Side-chain swaps in a minibinder against a thioredoxin domain-containing protein

The target was a thioredoxin domain-containing protein from Agaricomycetidae, with the sequence: MPIYIADPSIDPVSLQTVPEKYLIFYASVVDGKMWCPDCVDVDPLIQEAFSGEDKPGALLVYVGNRTQWKTPSNIFRQAPWKVTGVPAIVKVKDGHPGERIVEGEITRDRLAEFVKAD

The starting minibinder had the sequence: SLAVRQQRANVIRLILHFLKKKKEIKRLQRTGAASKAKLKDMIRLNKEFFKLIIKNIKKLIRLMNQ

Predicted structure:
């Protein structure tokens, strides 16, 4: 199964409704590249973990350009998602955010353990 | 086109999930296995999910008309 990408206009309530059990928050693409190098660096691990027939379902959410992300009122920084940095992976439980791993926590071993615990 | 096929698959997976959730809500209502608060929240979210499905159907129609 491919990793589906949320519509850019998706709102936080709609993210509570999706069938995927994992949300992946990435820096948006600006001039052909995600503006956050850490998002670029982890993408191979993300594809390995979530892209494929027997992989857990994940939805990719672009959080906005650098200016939009720096704004405290960015909809993904607010409740319910309270994303503090990108890249971030958040488990969804009954439509609500659960456990997460963020930024430097996203290593091959920790991501494997994070997904395996389900 | 590839875009149409991908969006059609996306719409189908959303509809199947909606129907699965609707069935689960009916079961919980019948059995009383969930608190009133949890059930109310599930119904609210599933109504919002229906709105998301409608938006994705409209997107599919737009792609088909290109």

All structures and binding effects described here were computed rather than measured.

The binder was first modified by swapping leucine 14 to tyrosine, and its predicted affinity rose sharply. The starting design could not be placed reliably on the target, whereas this mutant docked with Tyr14, in its first helix, against target Pro19. Aromatic rings stack well on proline, which may have anchored it. The mutant became the reference, the design on which further swaps were made.

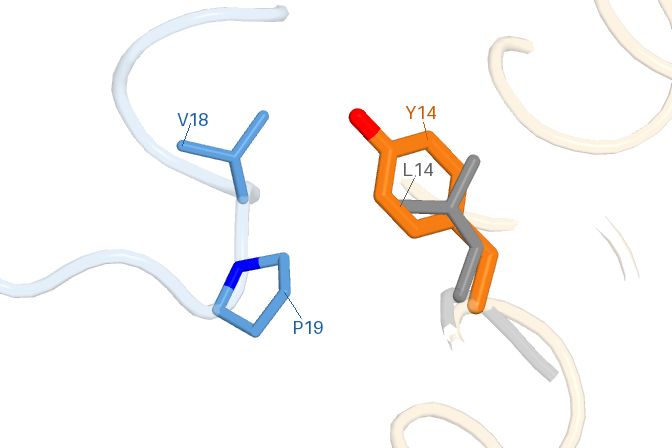
Leucine 14 to tyrosine beside target Val18 and Pro19, with the old side chain gray, the new one orange and target residues blue. Throughout, dashed lines are the polar contacts of just the one model drawn; a bond that most other predictions lack is treated as absent in the text.

Relative to the reference, the leucine 52 to phenylalanine mutant was predicted to bind worse. In the second helix, Leu52 had touched target Ser14, and the larger ring also reached Ile10 and Val18. However, binder Asn10 left target Tyr4 and binder Leu45 left target Thr17, suggesting that the ring was accommodated at a cost elsewhere.

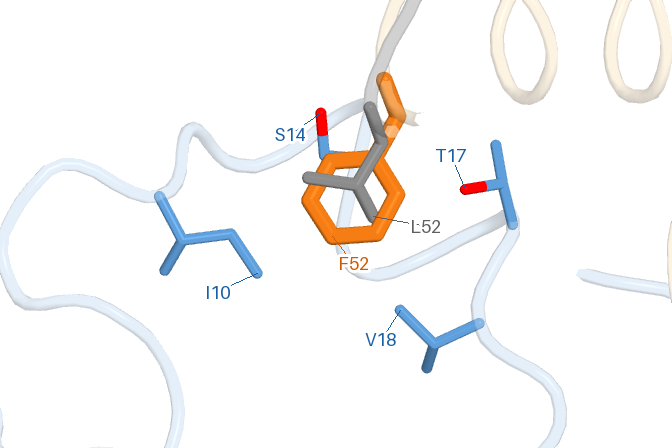
Leucine 52 to phenylalanine, with target Ile10, Ser14, Thr17 and Val18.

What glutamate 48 to aspartate produced was much weaker predicted binding. Glu48 had rested against target Val13, but the mutant had no dependable placement. Aspartate keeps the charge and lacks a methylene group, so the cause may have been its shorter reach or its lower preference for helices.

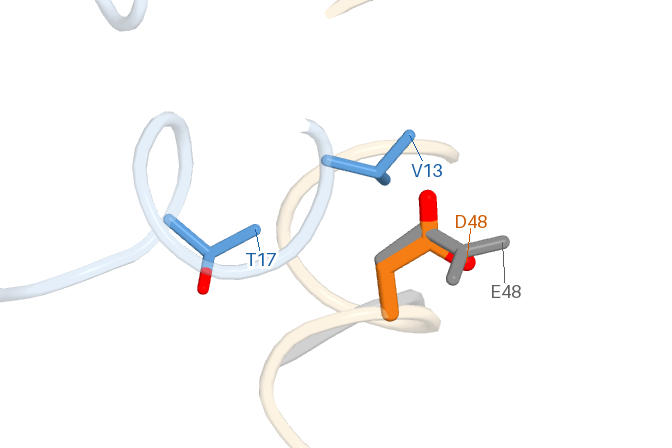
Glutamate 48 to aspartate, with target Val13 and Thr17.

Modelled binding under the swap of phenylalanine 49 to alanine was improved. Phe49 had lain against target Thr17 and Pro19, and alanine retained only Thr17. Binder Tyr14 and His17 gained contact with target Val18, although binder Asn10 and Leu45 lost target Tyr4 and Thr17, respectively. Removing the ring perhaps let the first helix settle onto Val18. This mutant became the reference.

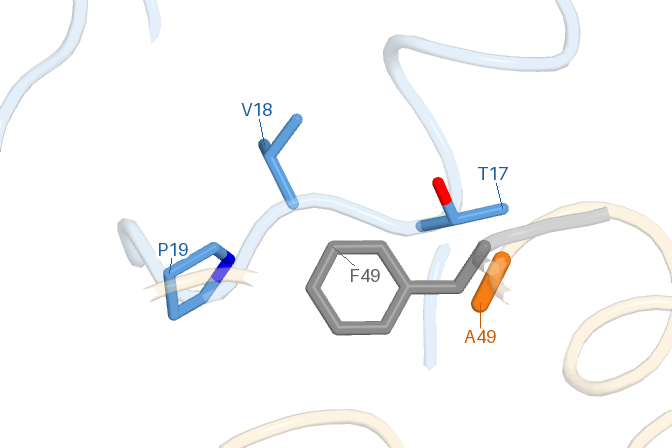
Phenylalanine 49 to alanine, with target Thr17, Val18 and Pro19.

The predicted outcome of leucine 52 to phenylalanine, repeated on this reference, was an improvement. The ring kept leucine's contact with target Ser14 and added the hydrophobic Ile10. Binder Lys21 formed a salt bridge with target Asp94, though the similarly charged binder Glu24 also approached that aspartate. Only position 49, about a helical turn away, differed from the earlier attempt, so alanine there had plausibly made room for the ring. Phe52 was carried forward.

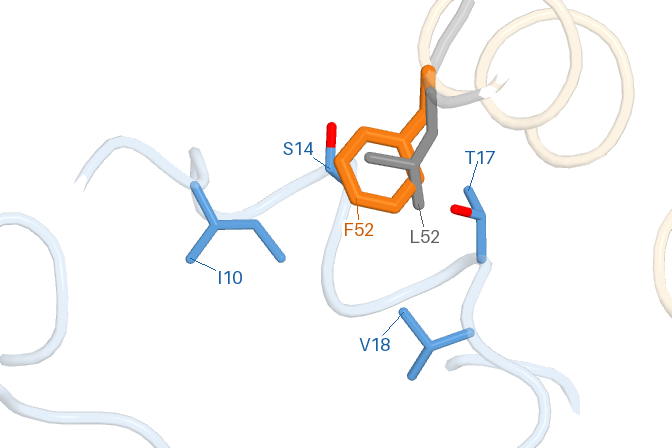
Leucine 52 to phenylalanine in the Ala49 binder, with target Ile10, Ser14, Thr17 and Val18.

When the binder was modified through histidine 17 to leucine, its computed affinity fell steeply. His17 had covered target Val18 and Pro19, while leucine touched only Pro19. Target Val18 also lost binder Tyr14 and met binder Phe52 instead, and the bridge from binder Lys21 to target Asp94 disappeared. The flat imidazole seemed to seat the first helix as a branched aliphatic chain could not.

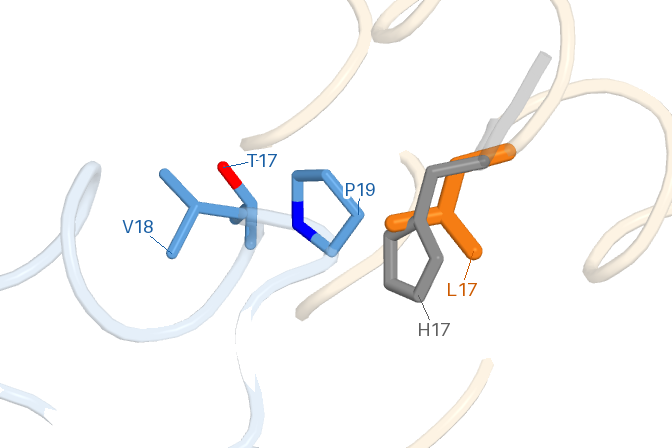
Histidine 17 to leucine, with target Thr17, Val18 and Pro19.

Compared with the reference, the lysine 59 to tyrosine mutant was expected to bind far worse. Lys59, late in the second helix, had formed a salt bridge with target Asp7. Tyrosine lay against Asp7 and Pro8, but packing by a neutral ring apparently could not replace the charge pairing.

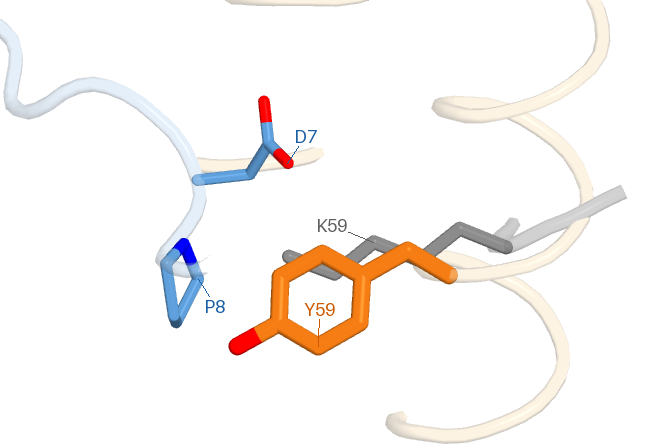
Lysine 59 to tyrosine, with target Asp7 and Pro8.

Swapping tyrosine 14 to phenylalanine produced essentially unaltered binding in the model. Either ring contacted target Val18 and Pro19, and binder Arg13 now also touched Pro19. The hydroxyl therefore seemed dispensable, with the aromatic ring supplying the benefit. The reference kept tyrosine.

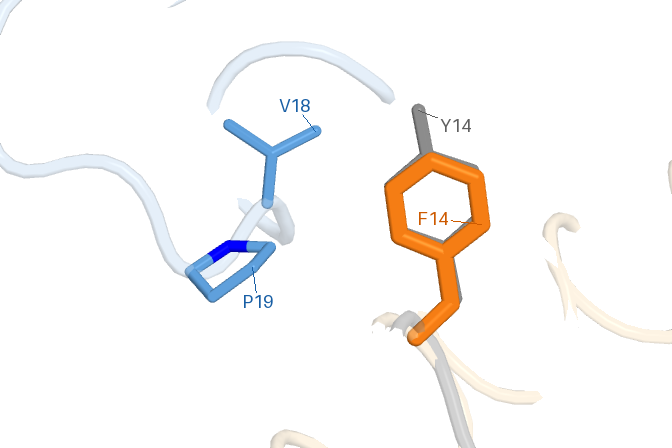
Tyrosine 14 to phenylalanine, with target Val18 and Pro19.

With phenylalanine 52 changed to asparagine, predicted binding was impaired. Asparagine stayed against target Ser14 and hydrogen-bonded to it, but lost Ile10. Binder Ala9 gained contact with target Tyr4, and binder Asn10 a hydrogen bond to the backbone of target Ile5, while binder Lys21 parted from target Asp94. The new polar contacts apparently did not repay the lost hydrophobic packing and salt bridge.

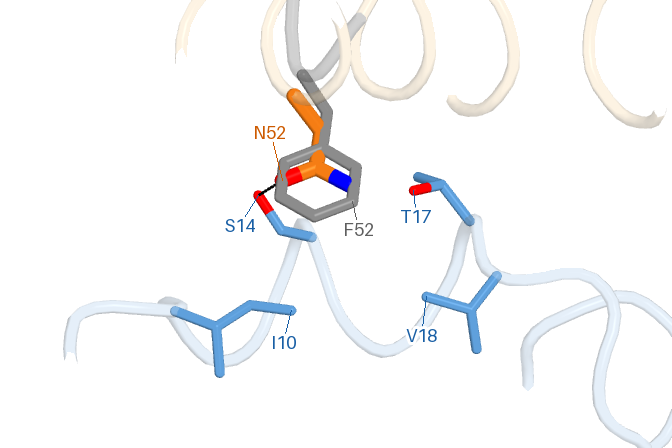
Phenylalanine 52 to asparagine, with target Ile10, Ser14, Thr17 and Val18.

The computed outcome of alanine 49 to serine was no appreciable change in binding. Serine sat against target Thr17 as alanine had, suggesting that a hydroxyl was tolerated on a side chain this small. Alanine was retained.

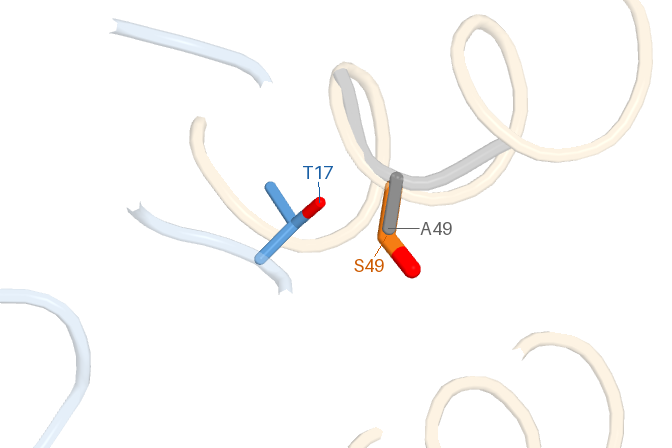
Alanine 49 to serine, with target Thr17.

The binder was next altered by swapping lysine 38 to tyrosine, and its predicted affinity held roughly steady. A salt bridge from the second helix to target Asp94 gave way to a hydrogen bond and packing with the same residue, and binder Glu24 no longer lay near that like charge. These effects may have balanced, and the swap was not adopted.

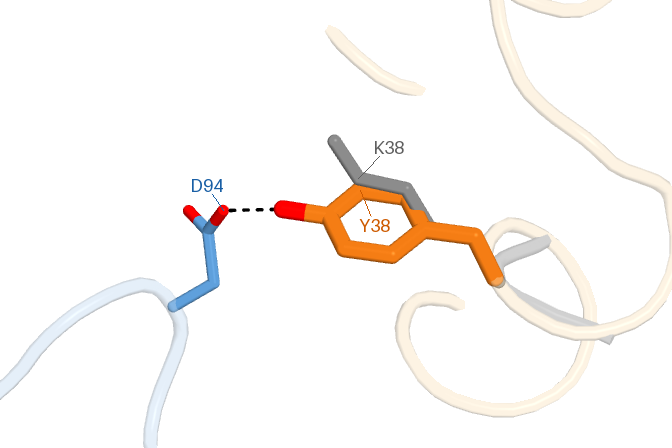
Lysine 38 to tyrosine, with target Asp94.

Against the reference, the arginine 13 to methionine mutant was predicted to bind less well. Arg13 had leaned on target Tyr4 and formed a salt bridge with Glu20, whereas methionine met only Pro19. Binder Lys21 also lost its bridge to target Asp94. A long but uncharged side chain thus appeared insufficient here.

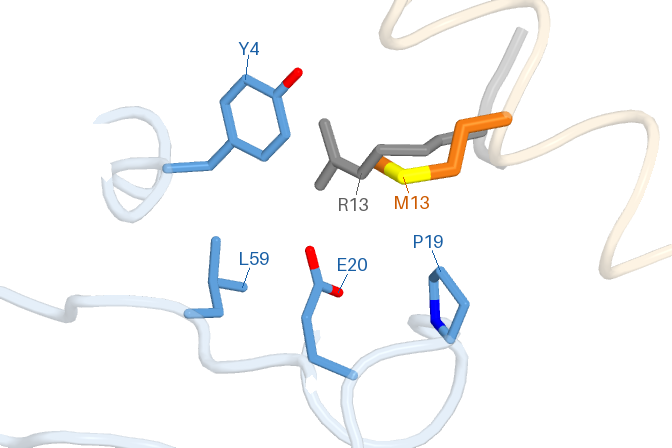
Arginine 13 to methionine, with target Tyr4, Pro19, Glu20 and Leu59.

What lysine 59 to histidine yielded was far weaker modelled binding. The salt bridge to target Asp7 dwindled to a glancing contact. Histidine is shorter than lysine and mostly neutral, so this mutant, like the tyrosine one, pointed to a need for positive charge within reach of Asp7.

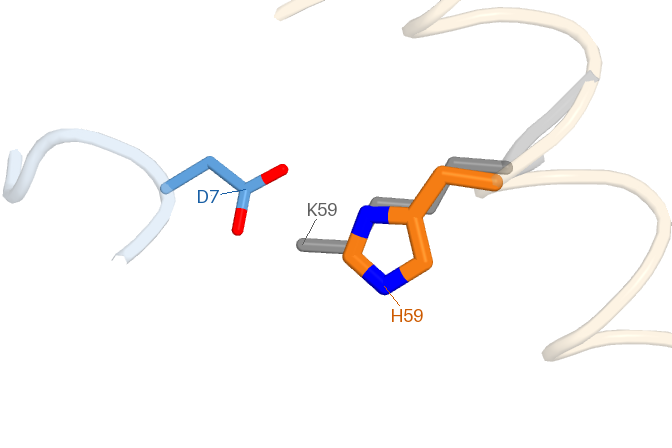
Lysine 59 to histidine, with target Asp7.

Predicted binding under alanine 9 to glycine was largely preserved. Ala9 had only grazed target Tyr4, and glycine made no lasting contact, so there was probably little to lose. The reference was unchanged.

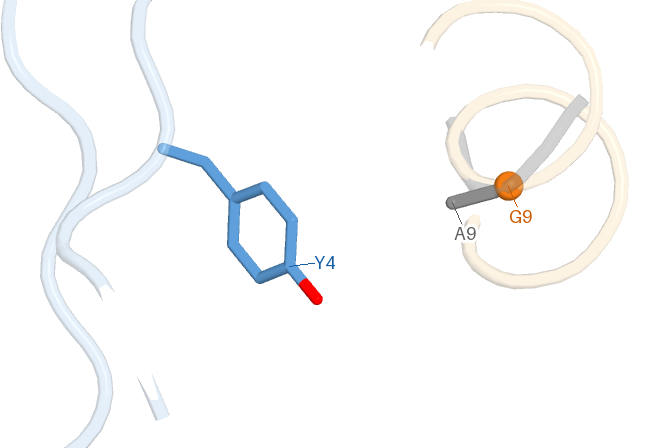
Alanine 9 to glycine, with target Tyr4.

The outcome of arginine 13 to glutamine for engagement of the target was a predicted loss. Glutamine merely brushed target Pro19 and Glu20, without arginine's salt bridge or its packing on Tyr4. Polar and hydrophobic replacements had now both fallen short, implying that the long, charged side chain mattered.

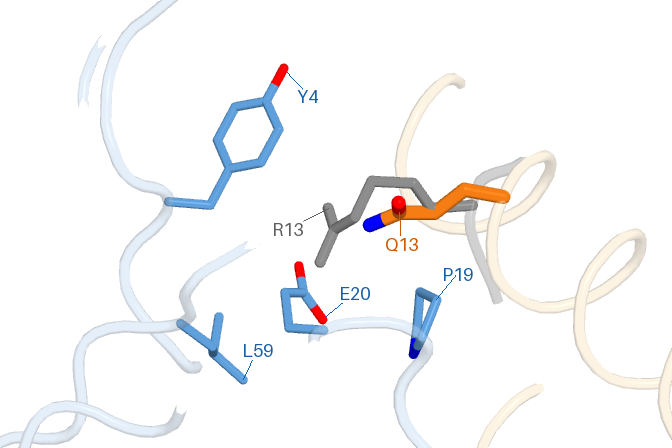
Arginine 13 to glutamine, with target Tyr4, Pro19, Glu20 and Leu59.

When alanine 49 was swapped to valine, the binder's computed affinity dropped sharply. Alanine had fitted against target Thr17, but this mutant could not be docked with any certainty. Size alone did not explain this, since an earlier reference had docked with the larger phenylalanine. Valine branches next to the backbone, which may have crowded the site or destabilized the helix.

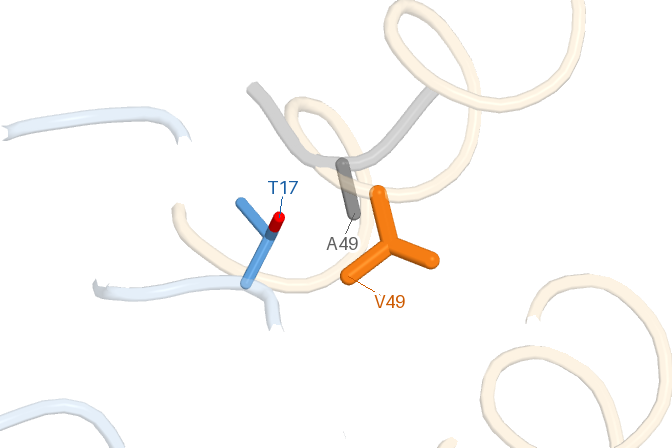
Alanine 49 to valine, with target Thr17.

Relative to the reference, the lysine 40 to glutamine mutant was expected to bind about equally well. Neither side chain made persistent contact with the target, consistent with a position outside the interface. The swap was not kept.

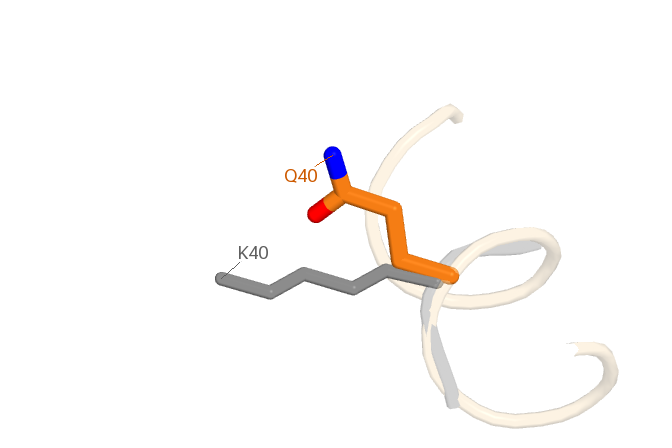
Lysine 40 to glutamine, with no target residue near enough to be drawn.

The best design overall combined leucine 14 to tyrosine, phenylalanine 49 to alanine and leucine 52 to phenylalanine. It had a confidently modelled interface and was predicted to bind far better than the starting design. Its sequence was: SLAVRQQRANVIRYILHFLKKKKEIKRLQRTGAASKAKLKDMIRLNKEAFKFIIKNIKKLIRLMNQ

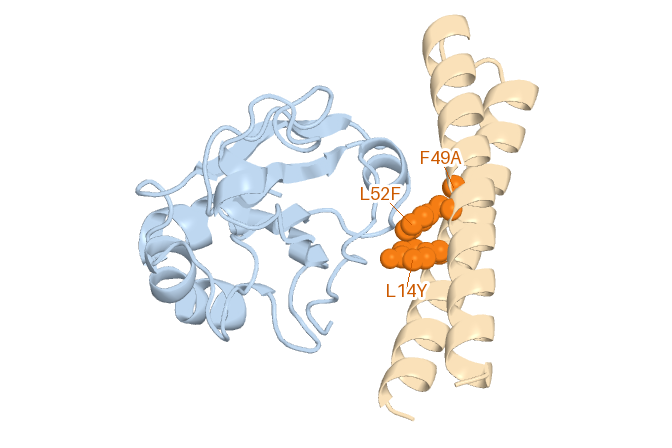
The final complex, with the target pale blue, the binder pale orange and side chains that differ from the start as orange spheres.

Taken together, the predictions favored a binder that set rings against the target's hydrophobic residues and positive charges against its acidic loops. On the first helix, this meant tyrosine or phenylalanine at position 14 and histidine at 17 over target Val18 and Pro19, with arginine at 13 reaching target Tyr4 and Glu20. On the second, it meant glutamate at 48 against target Val13, alanine or serine at 49 against target Thr17, and lysine at 59 paired with target Asp7. Phenylalanine at 52, on target Ile10 and Ser14, was favored once position 49 was small.

The modelled interface also included salt bridges from binder Lys21 and Lys38 to target Asp94 and from binder Lys55 to target Asp11, a hydrogen bond from binder Asp41 to target His96, and binder Leu45 against target Gln16. Of these positions only 38 was varied, and it tolerated tyrosine. The predictions argued against removing the charge at binder positions 13 or 59, placing leucine at 17, shortening Glu48, putting valine or phenylalanine at 49, and using asparagine at 52.